The target is a bacterial anti-sigma factor antagonist, a small protein of the kind that takes part in switching genes on and off. Its sequence, which may be one domain of a longer protein, is: MEMTISKERQTTIFTLKGRLDSNTAPQFEKQLHDFLVAPSSHLVFDFDDLEYISSAGLRIILNTAKAYNSSPYRFVACAMQEHVQEVFEISGFDSFITIHRSVDESLAALNEE

The binder is a 74-residue minibinder whose two helices do most of the work. The starting sequence is: LRFFRRRNGGRSRDGLDETLREIMRKMRSAFTSIISPAKDNDGFTEEDFDAIIDFFEEFADFIDFFFRLRRLRK

Folding the sequences together gives this model.
């Protein structure tokens, strides 16, 4: 798995590429740690190039949502491929995680708040 | 075709698939019960997230198995 961290319009964007599973999740958690302990901006997970997510990946997303819920900042996901989004919907995750179609849509929604 | 495997009898993937769908329906119903109070209160508390995480941890292995079946059926 490859990941890129960028900042645009004072929002942090994690761009994920490849697979988020039990083999790759620990590295992702290490990158996220400081952002979750002390949120300092809105957070976007860009899933455009993410081809697979497992329960290990979903656990990270749950923990991220929890951490940001107790902060003044928002956490959203975007650009999920259809099969990844179906997994979220079957699991019920779309009930507490906002999912946008693109990074641009996410940034627009976050900056209007 | 995936439907041809439904006719294999015994411990076929069709029987397992139906069992998994039933479990997923029960999981979704239980999940909805956890989040309904949060929706009524116009937000999720830390206790709501703790309940969601506990629920997820109980079914994590099953969720992984379901995801693997989805990959095979695509």
């Amino acid at each position: 798995m490859e990941m890129t961290i960028s900042k645009e319009r004072q929002t942090t964007i994690f761009t994920l590429k490849g697979r988020l599973d039990s083999n790759t999740a620990p590295q992702f958690e290490k990158q996220l740690h400081d952002f979750l302990v002390a949120p300092s901006s809105h957070l976007v997970f860009d899933f455009d190039d993410l081809e697979y997510i497992s329960s290990a990946g979903l656990r990270i997303i749950l923990n991220t949502a929890k951490a940001y819920n107790s902060s003044p900042y928002r956490f959203v996901a975007c650009a999920m491929q259809e099969h990844v989004q179906e997994v979220f919907e079957i699991s019920g995750f779309d009930s507490f995680i906002t999912i946008h179609r693109s990074v641009d849509e996410s940034l627009a929604a976050l900056n209007e708040e | 075709l995936r439907f041809f495997r439904r006719r294999n009898g015994g411990r076929s993937r069709d029987g397992l698939d139906e069992t998994l769908r039933e479990i997923m329906r029960k999981m979704r119903s239980a999940f909805t019960s956890i989040i309904s109070p949060a929706k009524d209160n116009d937000g999720f508390t830390e206790e709501d997230f703790d309940a969601i995480i506990d629920f997820f941890e109980e079914f994590a292995d099953f969720i992984d198995f379901f995801f693997r079946l989805r990959r095979l059926r695509k």

In the modelled complex, helix 1 of the binder lays M24 on the target's I90 and F31 on G92 and F96, while R28 hydrogen-bonds to the backbone of E89. Helix 2 supplies most of the contact. Its F49, I52, F56 and F67 cover a greasy strip of the target that includes L58, L62, F93 and F96. Around that strip run charged pairs: the binder's D50 with the target's K66, E57 with R59, and R70 with E86. D64 hydrogen-bonds to S55, and R71 lies against Y52, close to the target's R19. Between the helices, the backbone of F44 hydrogen-bonds to N69.

Every structure here, and the direction of every change in binding, is computed and has not been checked by measurement. Whether any of these designs really binds is unknown. Each trial is compared with the working design, which is replaced only when a trial is predicted to improve on it.

Trial 1 makes the edit M to F at position 24, on helix 1. The methionine rests on the target's I90. Mutant M24F; the target binding is predicted to be preserved, and the working design stays as it was. The phenylalanine also rests on I90, though R71 loses its contact with Y52 further along. Probably one greasy side chain simply stands in for another.

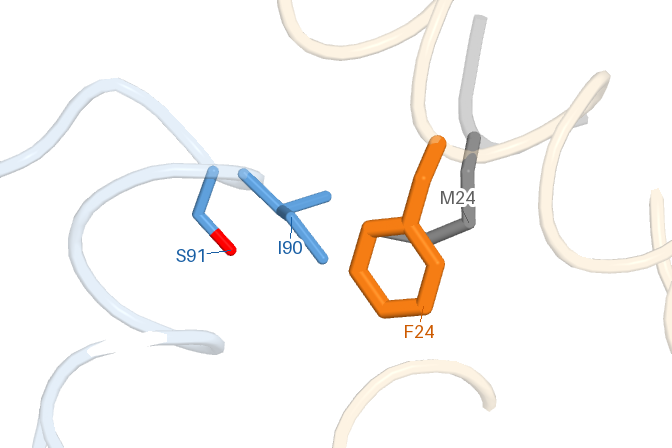
Close-up of M to F at position 24, with the old side chain gray, the new one orange and the target's I90 and S91 blue. The close-ups each come from a single predicted structure, whose polar contacts are dashed; the discussion ignores those that don't recur across predictions.

Trial 2 makes the edit F to S at position 67, late in helix 2. The phenylalanine lies against the target's S54, L58 and V87. Binding of this binder to the target, given F67S, is predicted to rise, so S67 joins the working design. The serine touches Y52 and V87 and hydrogen-bonds to the backbone of I53. A small polar side chain probably suits this spot because it can make that bond, which phenylalanine's side chain cannot.

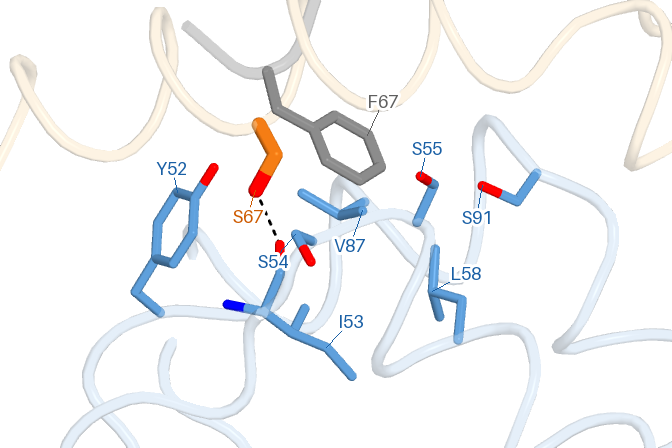
Close-up of F to S at position 67, with the target's Y52, I53, S54, S55, L58, V87 and S91.

Trial 3 makes the edit F to Y at position 56, in the middle of helix 2. The phenylalanine reaches S55, L58, R59, L62 and F93 of the target. Under F56Y, the interface with the target is predicted to become weaker, and the edit is dropped. The tyrosine keeps L62 and F93 and gains a hydrogen bond to the backbone of S91, but loses S55, L58 and R59. The likely reason is that the added hydroxyl is polar and sits poorly in a mostly greasy pocket.

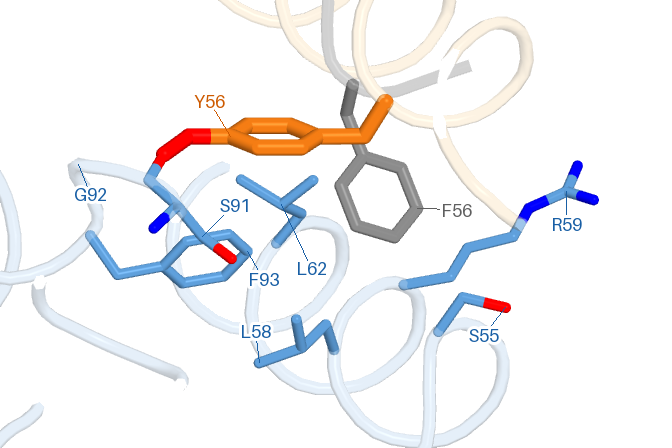
Close-up of F to Y at position 56, with the target's S55, L58, R59, L62, S91, G92 and F93.

Trial 4 combines T to Q at position 32, I to V at position 35 and A to G at position 60. T32 has no lasting contact with the target, I35 only grazes S95, and A60 only grazes S55. If the binder takes on all three, its engagement with the target will likely be impaired, and the working design is kept. Q32 gains a hydrogen bond to S95, while V35 and G60 touch no more than their predecessors did. F56 loses its contact with R59. The contacts don't show which edit is responsible.

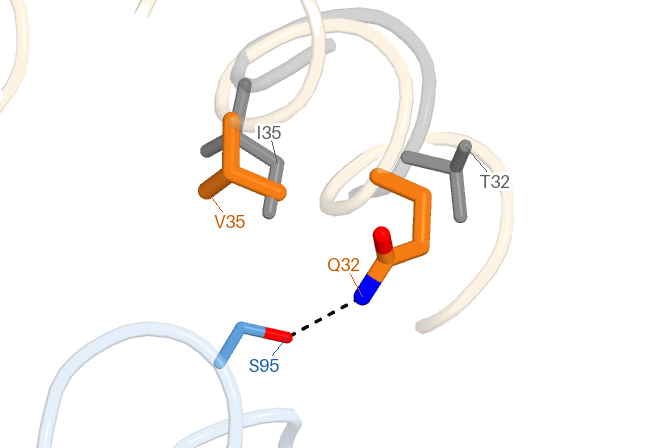
Close-up of T to Q at position 32 and I to V at position 35, with the target's S95.

Trial 5 combines F to M at position 56, F to L at position 62 and S to T at position 67. F56 covers the pocket described in trial 3, F62 grazes I90, and S67 touches Y52 and V87 and bonds to the backbone of I53. The three changes together seem to hurt, by prediction, and none is kept. M56 no longer reaches L58 or L62, L62 of the binder finds no steady partner, and T67 loses its hydrogen bond. The salt bridge between E57 and the target's R59 goes too. Any of these losses could contribute, and the trial cannot separate them.

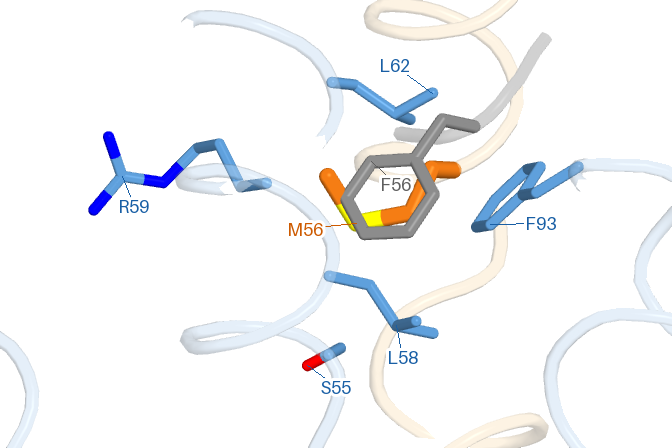
Close-up of F to M at position 56, with the target's S55, L58, R59, L62 and F93.

Trial 6 combines F to M at position 31, F to L at position 56 and R to Y at position 71. F31 touches G92, S95 and F96, F56 fills its greasy pocket, and R71 rests on Y52 near the like-charged R19. Mutant F31M, F56L and R71Y; the target binding is predicted to be enhanced, and all three edits enter the working design. M31 keeps G92 and F96, L56 keeps L58, R59 and F93, and Y71 touches E51, Y52 and H83. Removing a positive charge from beside R19 may help, but the credit belongs to the set.

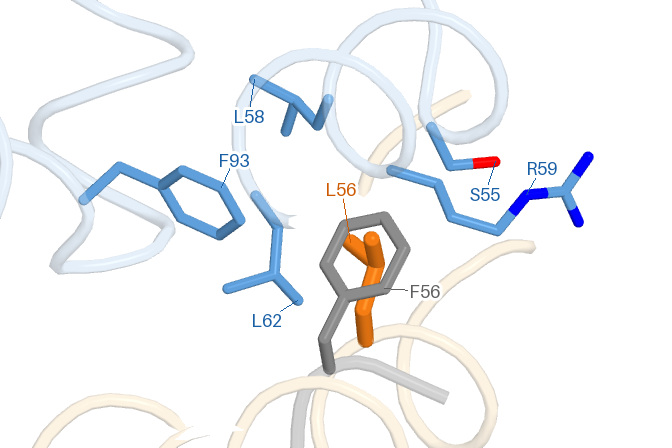
Close-up of F to L at position 56, with the target's S55, L58, R59, L62 and F93.

Trial 7 makes the edit R to Q at position 68, near the end of helix 2. The arginine lies against the target's Y52. Binding of this binder to the target, given R68Q, is predicted to drop, and R68 stays. The glutamine lies against Y52 as well, and the other differences are small gains and losses among neighbors, such as F55 leaving S91. The edit removes a positive charge, but the contacts don't explain why that should matter.

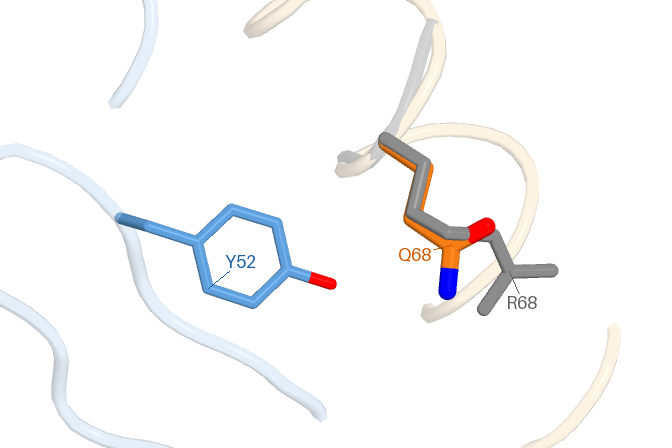
Close-up of R to Q at position 68, with the target's Y52.

Trial 8 makes the edit I to W at position 52, on the face of helix 2 that meets the greasy strip. The isoleucine touches L62 and F96. Under I52W, the interface with the target is predicted to become weaker, and the isoleucine is kept. The tryptophan itself gains G92, F93 and a hydrogen bond to the backbone of S91. Elsewhere, M31 loses G92, F55 loses S91, and E46 loses its salt bridge with K66. The larger side chain probably crowds its surroundings, costing more than it adds.

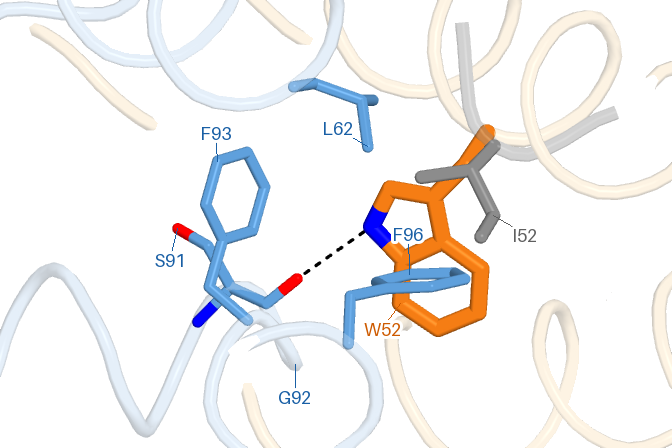
Close-up of I to W at position 52, with the target's L62, S91, G92, F93 and F96.

Trial 9 makes the edit A to G at position 60, on helix 2. The alanine only grazes the target's S55. If the binder takes on A60G, its engagement with the target will likely be enhanced, and G60 joins the working design. The glycine grazes S55 just as lightly, and the one recorded gain is I52 reaching F93. That is a thin explanation, particularly as glycine usually makes a helix less stable.

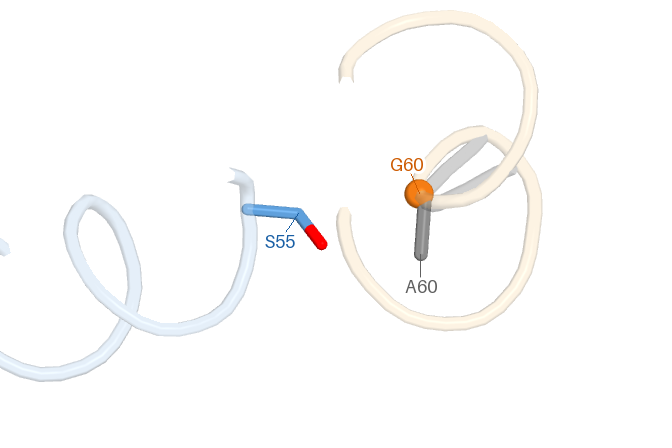
Close-up of A to G at position 60, with the target's S55.

Trial 10 makes the edit I to L at position 52. The isoleucine now touches L62, F93 and F96. The I52L change seems to hurt, and by a large predicted margin, so the isoleucine remains. The leucine loses F93, M31 loses F96, F55 loses S91, and E57 loses its salt bridge with R59. Leucine is as greasy as isoleucine and the same size, so the difference probably lies in where its side chain branches.

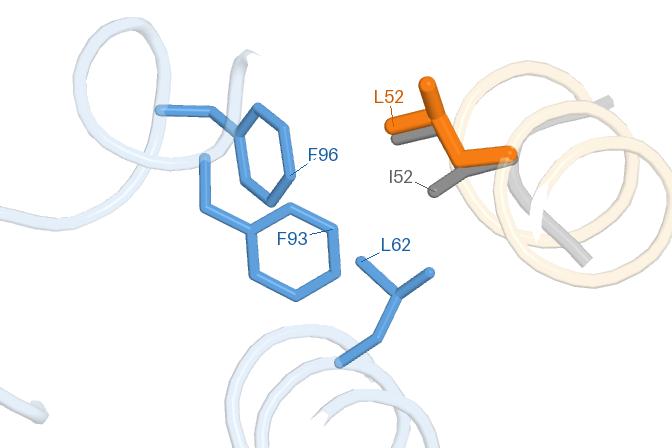
Close-up of I to L at position 52, with the target's L62, F93 and F96.

Trial 11 makes the edit I to S at position 53, the next residue along. The isoleucine rests on the target's L62. Mutant I53S; the target binding is predicted to be preserved, and the working design is unchanged. The serine gives up L62 but hydrogen-bonds to R59 through both its side chain and its backbone, while L56 takes up contact with L62. The polar gain may offset the greasy loss.

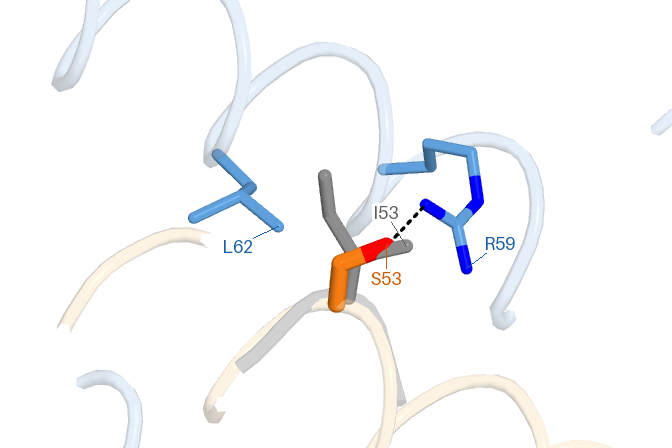
Close-up of I to S at position 53, with the target's R59 and L62.

Trial 12 combines I to L at position 52, E to D at position 57 and R to V at position 70. I52 touches L62, F93 and F96, E57 forms a salt bridge with R59, and R70 forms one with E86. Binding of this binder to the target, given the three edits, is predicted to drop sharply, and none is adopted. D57 keeps its salt bridge, V70 exchanges its own for contact with H83, and L52 again loses F93. I52L did similar harm alone, so it is the likeliest cause, though the others are not cleared here.

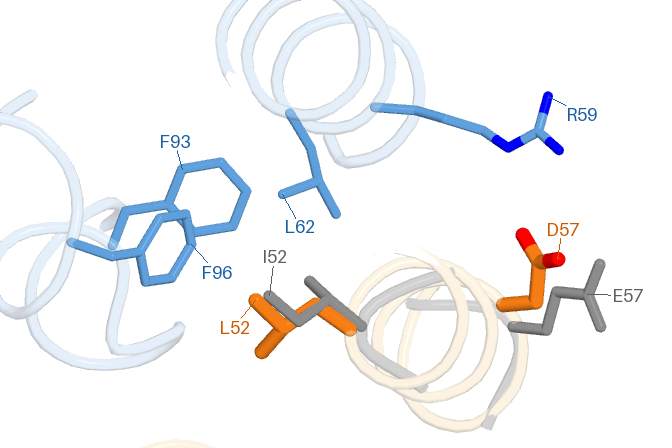
Close-up of I to L at position 52 and E to D at position 57, with the target's R59, L62, F93 and F96.

Trial 13 makes the edit D to S at position 64, on helix 2. The aspartate hydrogen-bonds to S55, both to its side chain and to its backbone. Under D64S, the interface with the target is predicted to become much weaker, and D64 is retained. The model gives no dependable placement for the serine, so its contacts can't be read. Serine is shorter and uncharged, and probably cannot replace the aspartate's hold on S55.

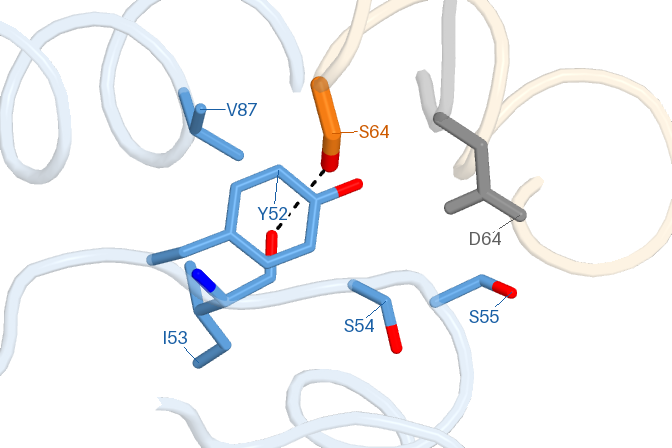
Close-up of D to S at position 64, with the target's Y52, I53, S54, S55 and V87.

Trial 14 makes the edit S to D at position 67. The serine touches Y52 and hydrogen-bonds to the backbone of I53. If the binder takes on S67D, its engagement with the target will likely be badly impaired, and the serine is kept. The aspartate touches V87 but loses both Y52 and the hydrogen bond, and F66 loses E86 and V87. A negative charge against greasy V87, with no bond to compensate, is a plausible reason.

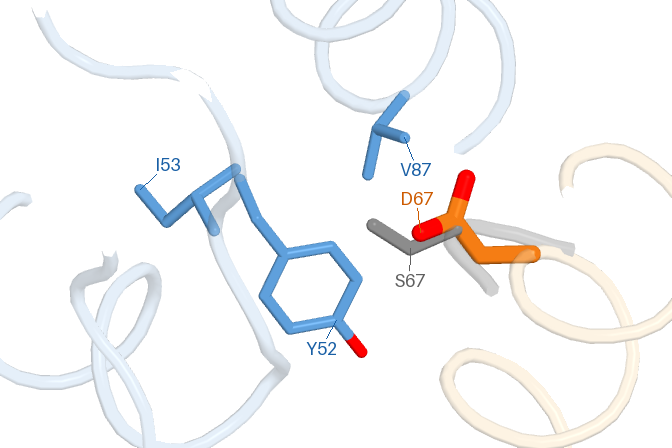
Close-up of S to D at position 67, with the target's Y52, I53 and V87.

Trial 15 combines T to Q at position 32, I to L at position 52 and R to E at position 68. T32 has no steady contact, I52 touches L62, F93 and F96, and R68 lies against Y52. The three changes together seem to hurt, again by a large predicted margin, and the working design stands. E68 gains a salt bridge with R19 and a hydrogen bond to Y52, and Q32 only grazes S95. L52 loses F93, as before. The new polar contacts evidently don't rescue the set, and I52L is again the likeliest culprit.

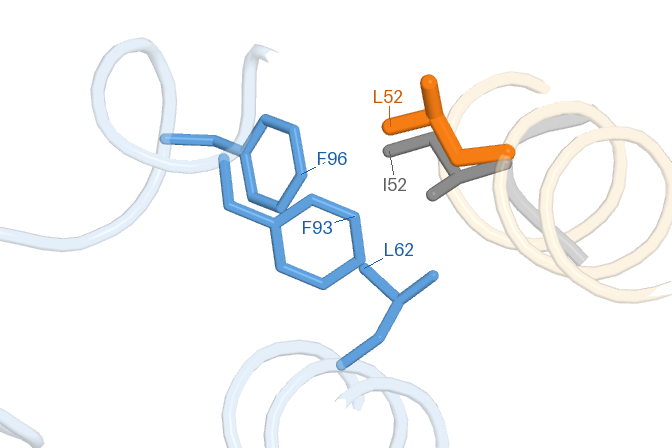
Close-up of I to L at position 52, with the target's L62, F93 and F96.

Trial 16 makes the edit E to D at position 57. The glutamate forms a salt bridge with the target's R59. Mutant E57D; the target binding is predicted to be preserved, and the glutamate stays. The aspartate forms the same salt bridge, probably because it carries the same charge.

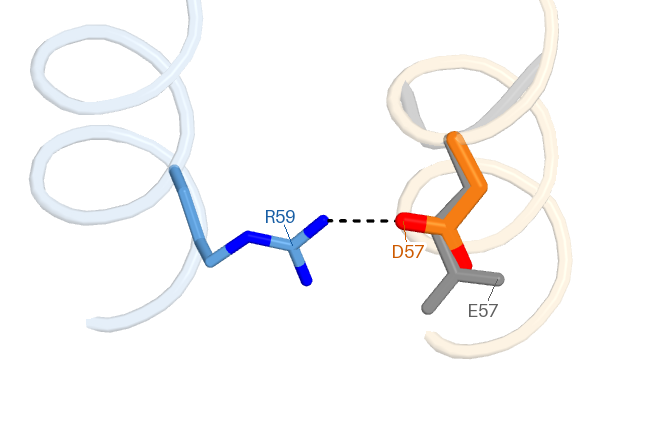
Close-up of E to D at position 57, with the target's R59.

Trial 17 makes the edit M to L at position 24. The methionine rests on I90. Binding of this binder to the target, given M24L, is predicted to stay level, and the methionine stays. The leucine rests on I90 too, which again suggests that this spot asks mainly for a greasy side chain.

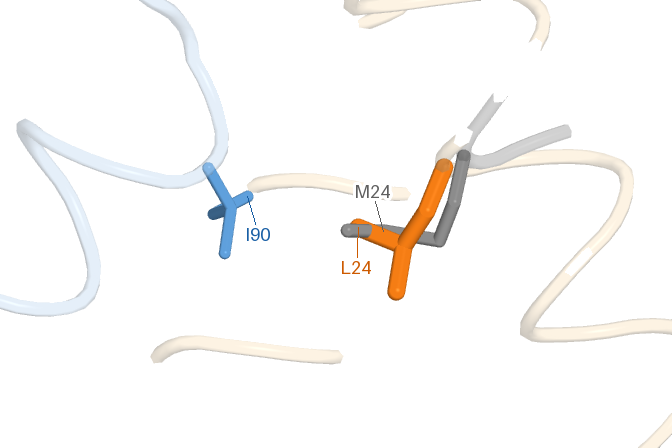
Close-up of M to L at position 24, with the target's I90.

Trial 18 combines E to D at position 57, R to V at position 70 and K to R at position 74. E57 pairs with R59 and R70 with E86, while K74 pairs with E51 and touches H83. Under these edits, the interface with the target is predicted to become neither stronger nor weaker, and the working design is unchanged. D57 and R74 keep their predecessors' contacts, and V70 gives up its salt bridge for contact with H83. The like-for-like charges at 57 and 74 probably help, and the R70 salt bridge appears dispensable in this company.

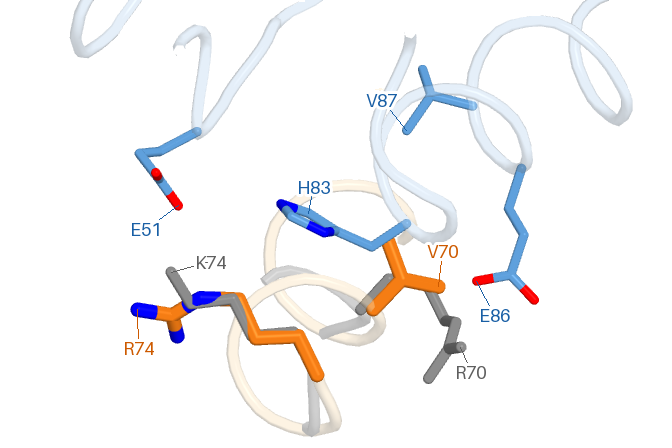
Close-up of R to V at position 70 and K to R at position 74, with the target's E51, H83, E86 and V87.

The overall best is therefore the working design reached in trial 9. It carries F31M, F56L, A60G, F67S and R71Y, and is predicted to bind far better than the starting design. Its sequence is: LRFFRRRNGGRSRDGLDETLREIMRKMRSAMTSIISPAKDNDGFTEEDFDAIIDFLEEFGDFIDFFSRLRYLRK

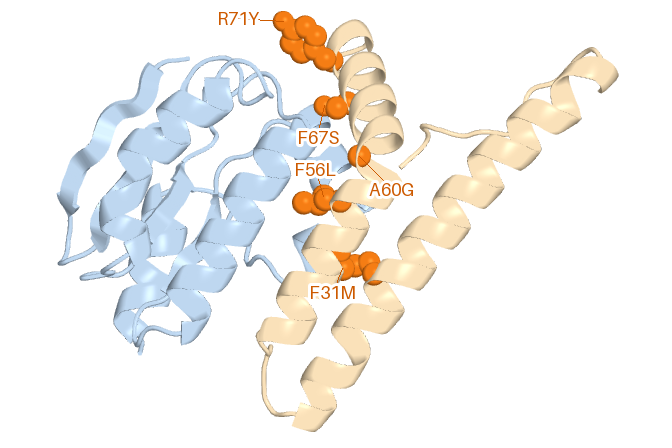
The whole final complex, with the target pale blue, the binder pale orange and the side chains that differ from the start shown as orange spheres.

What this target wants, as far as the predictions go, is a greasy core with well-placed polar contacts around it. The core is the strip of L58, L62, F93 and F96, and position 52 of the binder matters most there. The predictions favor isoleucine: tryptophan weakens binding, and leucine weakens it badly. Position 56 also needs a greasy side chain. Tyrosine hurts there, while leucine is found in a winning set and methionine in a losing one, so neither is proven alone. Position 24 accepts methionine, phenylalanine or leucine against I90, and position 53 tolerates either isoleucine or serine.

At the polar end, the predictions favor aspartate at 64 to hold S55, and serine at 67 to bond with the backbone of I53. Phenylalanine and aspartate are both worse at 67, and threonine appears only in a losing set. Position 57 needs a negative charge facing R59, and either acid serves. Arginine is favored over glutamine at 68, for reasons the contacts leave open. Tyrosine at 71 and methionine at 31 came in with a winning set, so their separate worth is unknown. Glycine at 60 helps alone, although it also appears in a losing set.

What to avoid is reshaping position 52, putting polar groups into the pocket around position 56, or giving up the hydrogen bonds at 64 and 67. Nor is a longer list of contacts a safe guide: tryptophan at 52 gains several of its own, and binding is still predicted to weaken.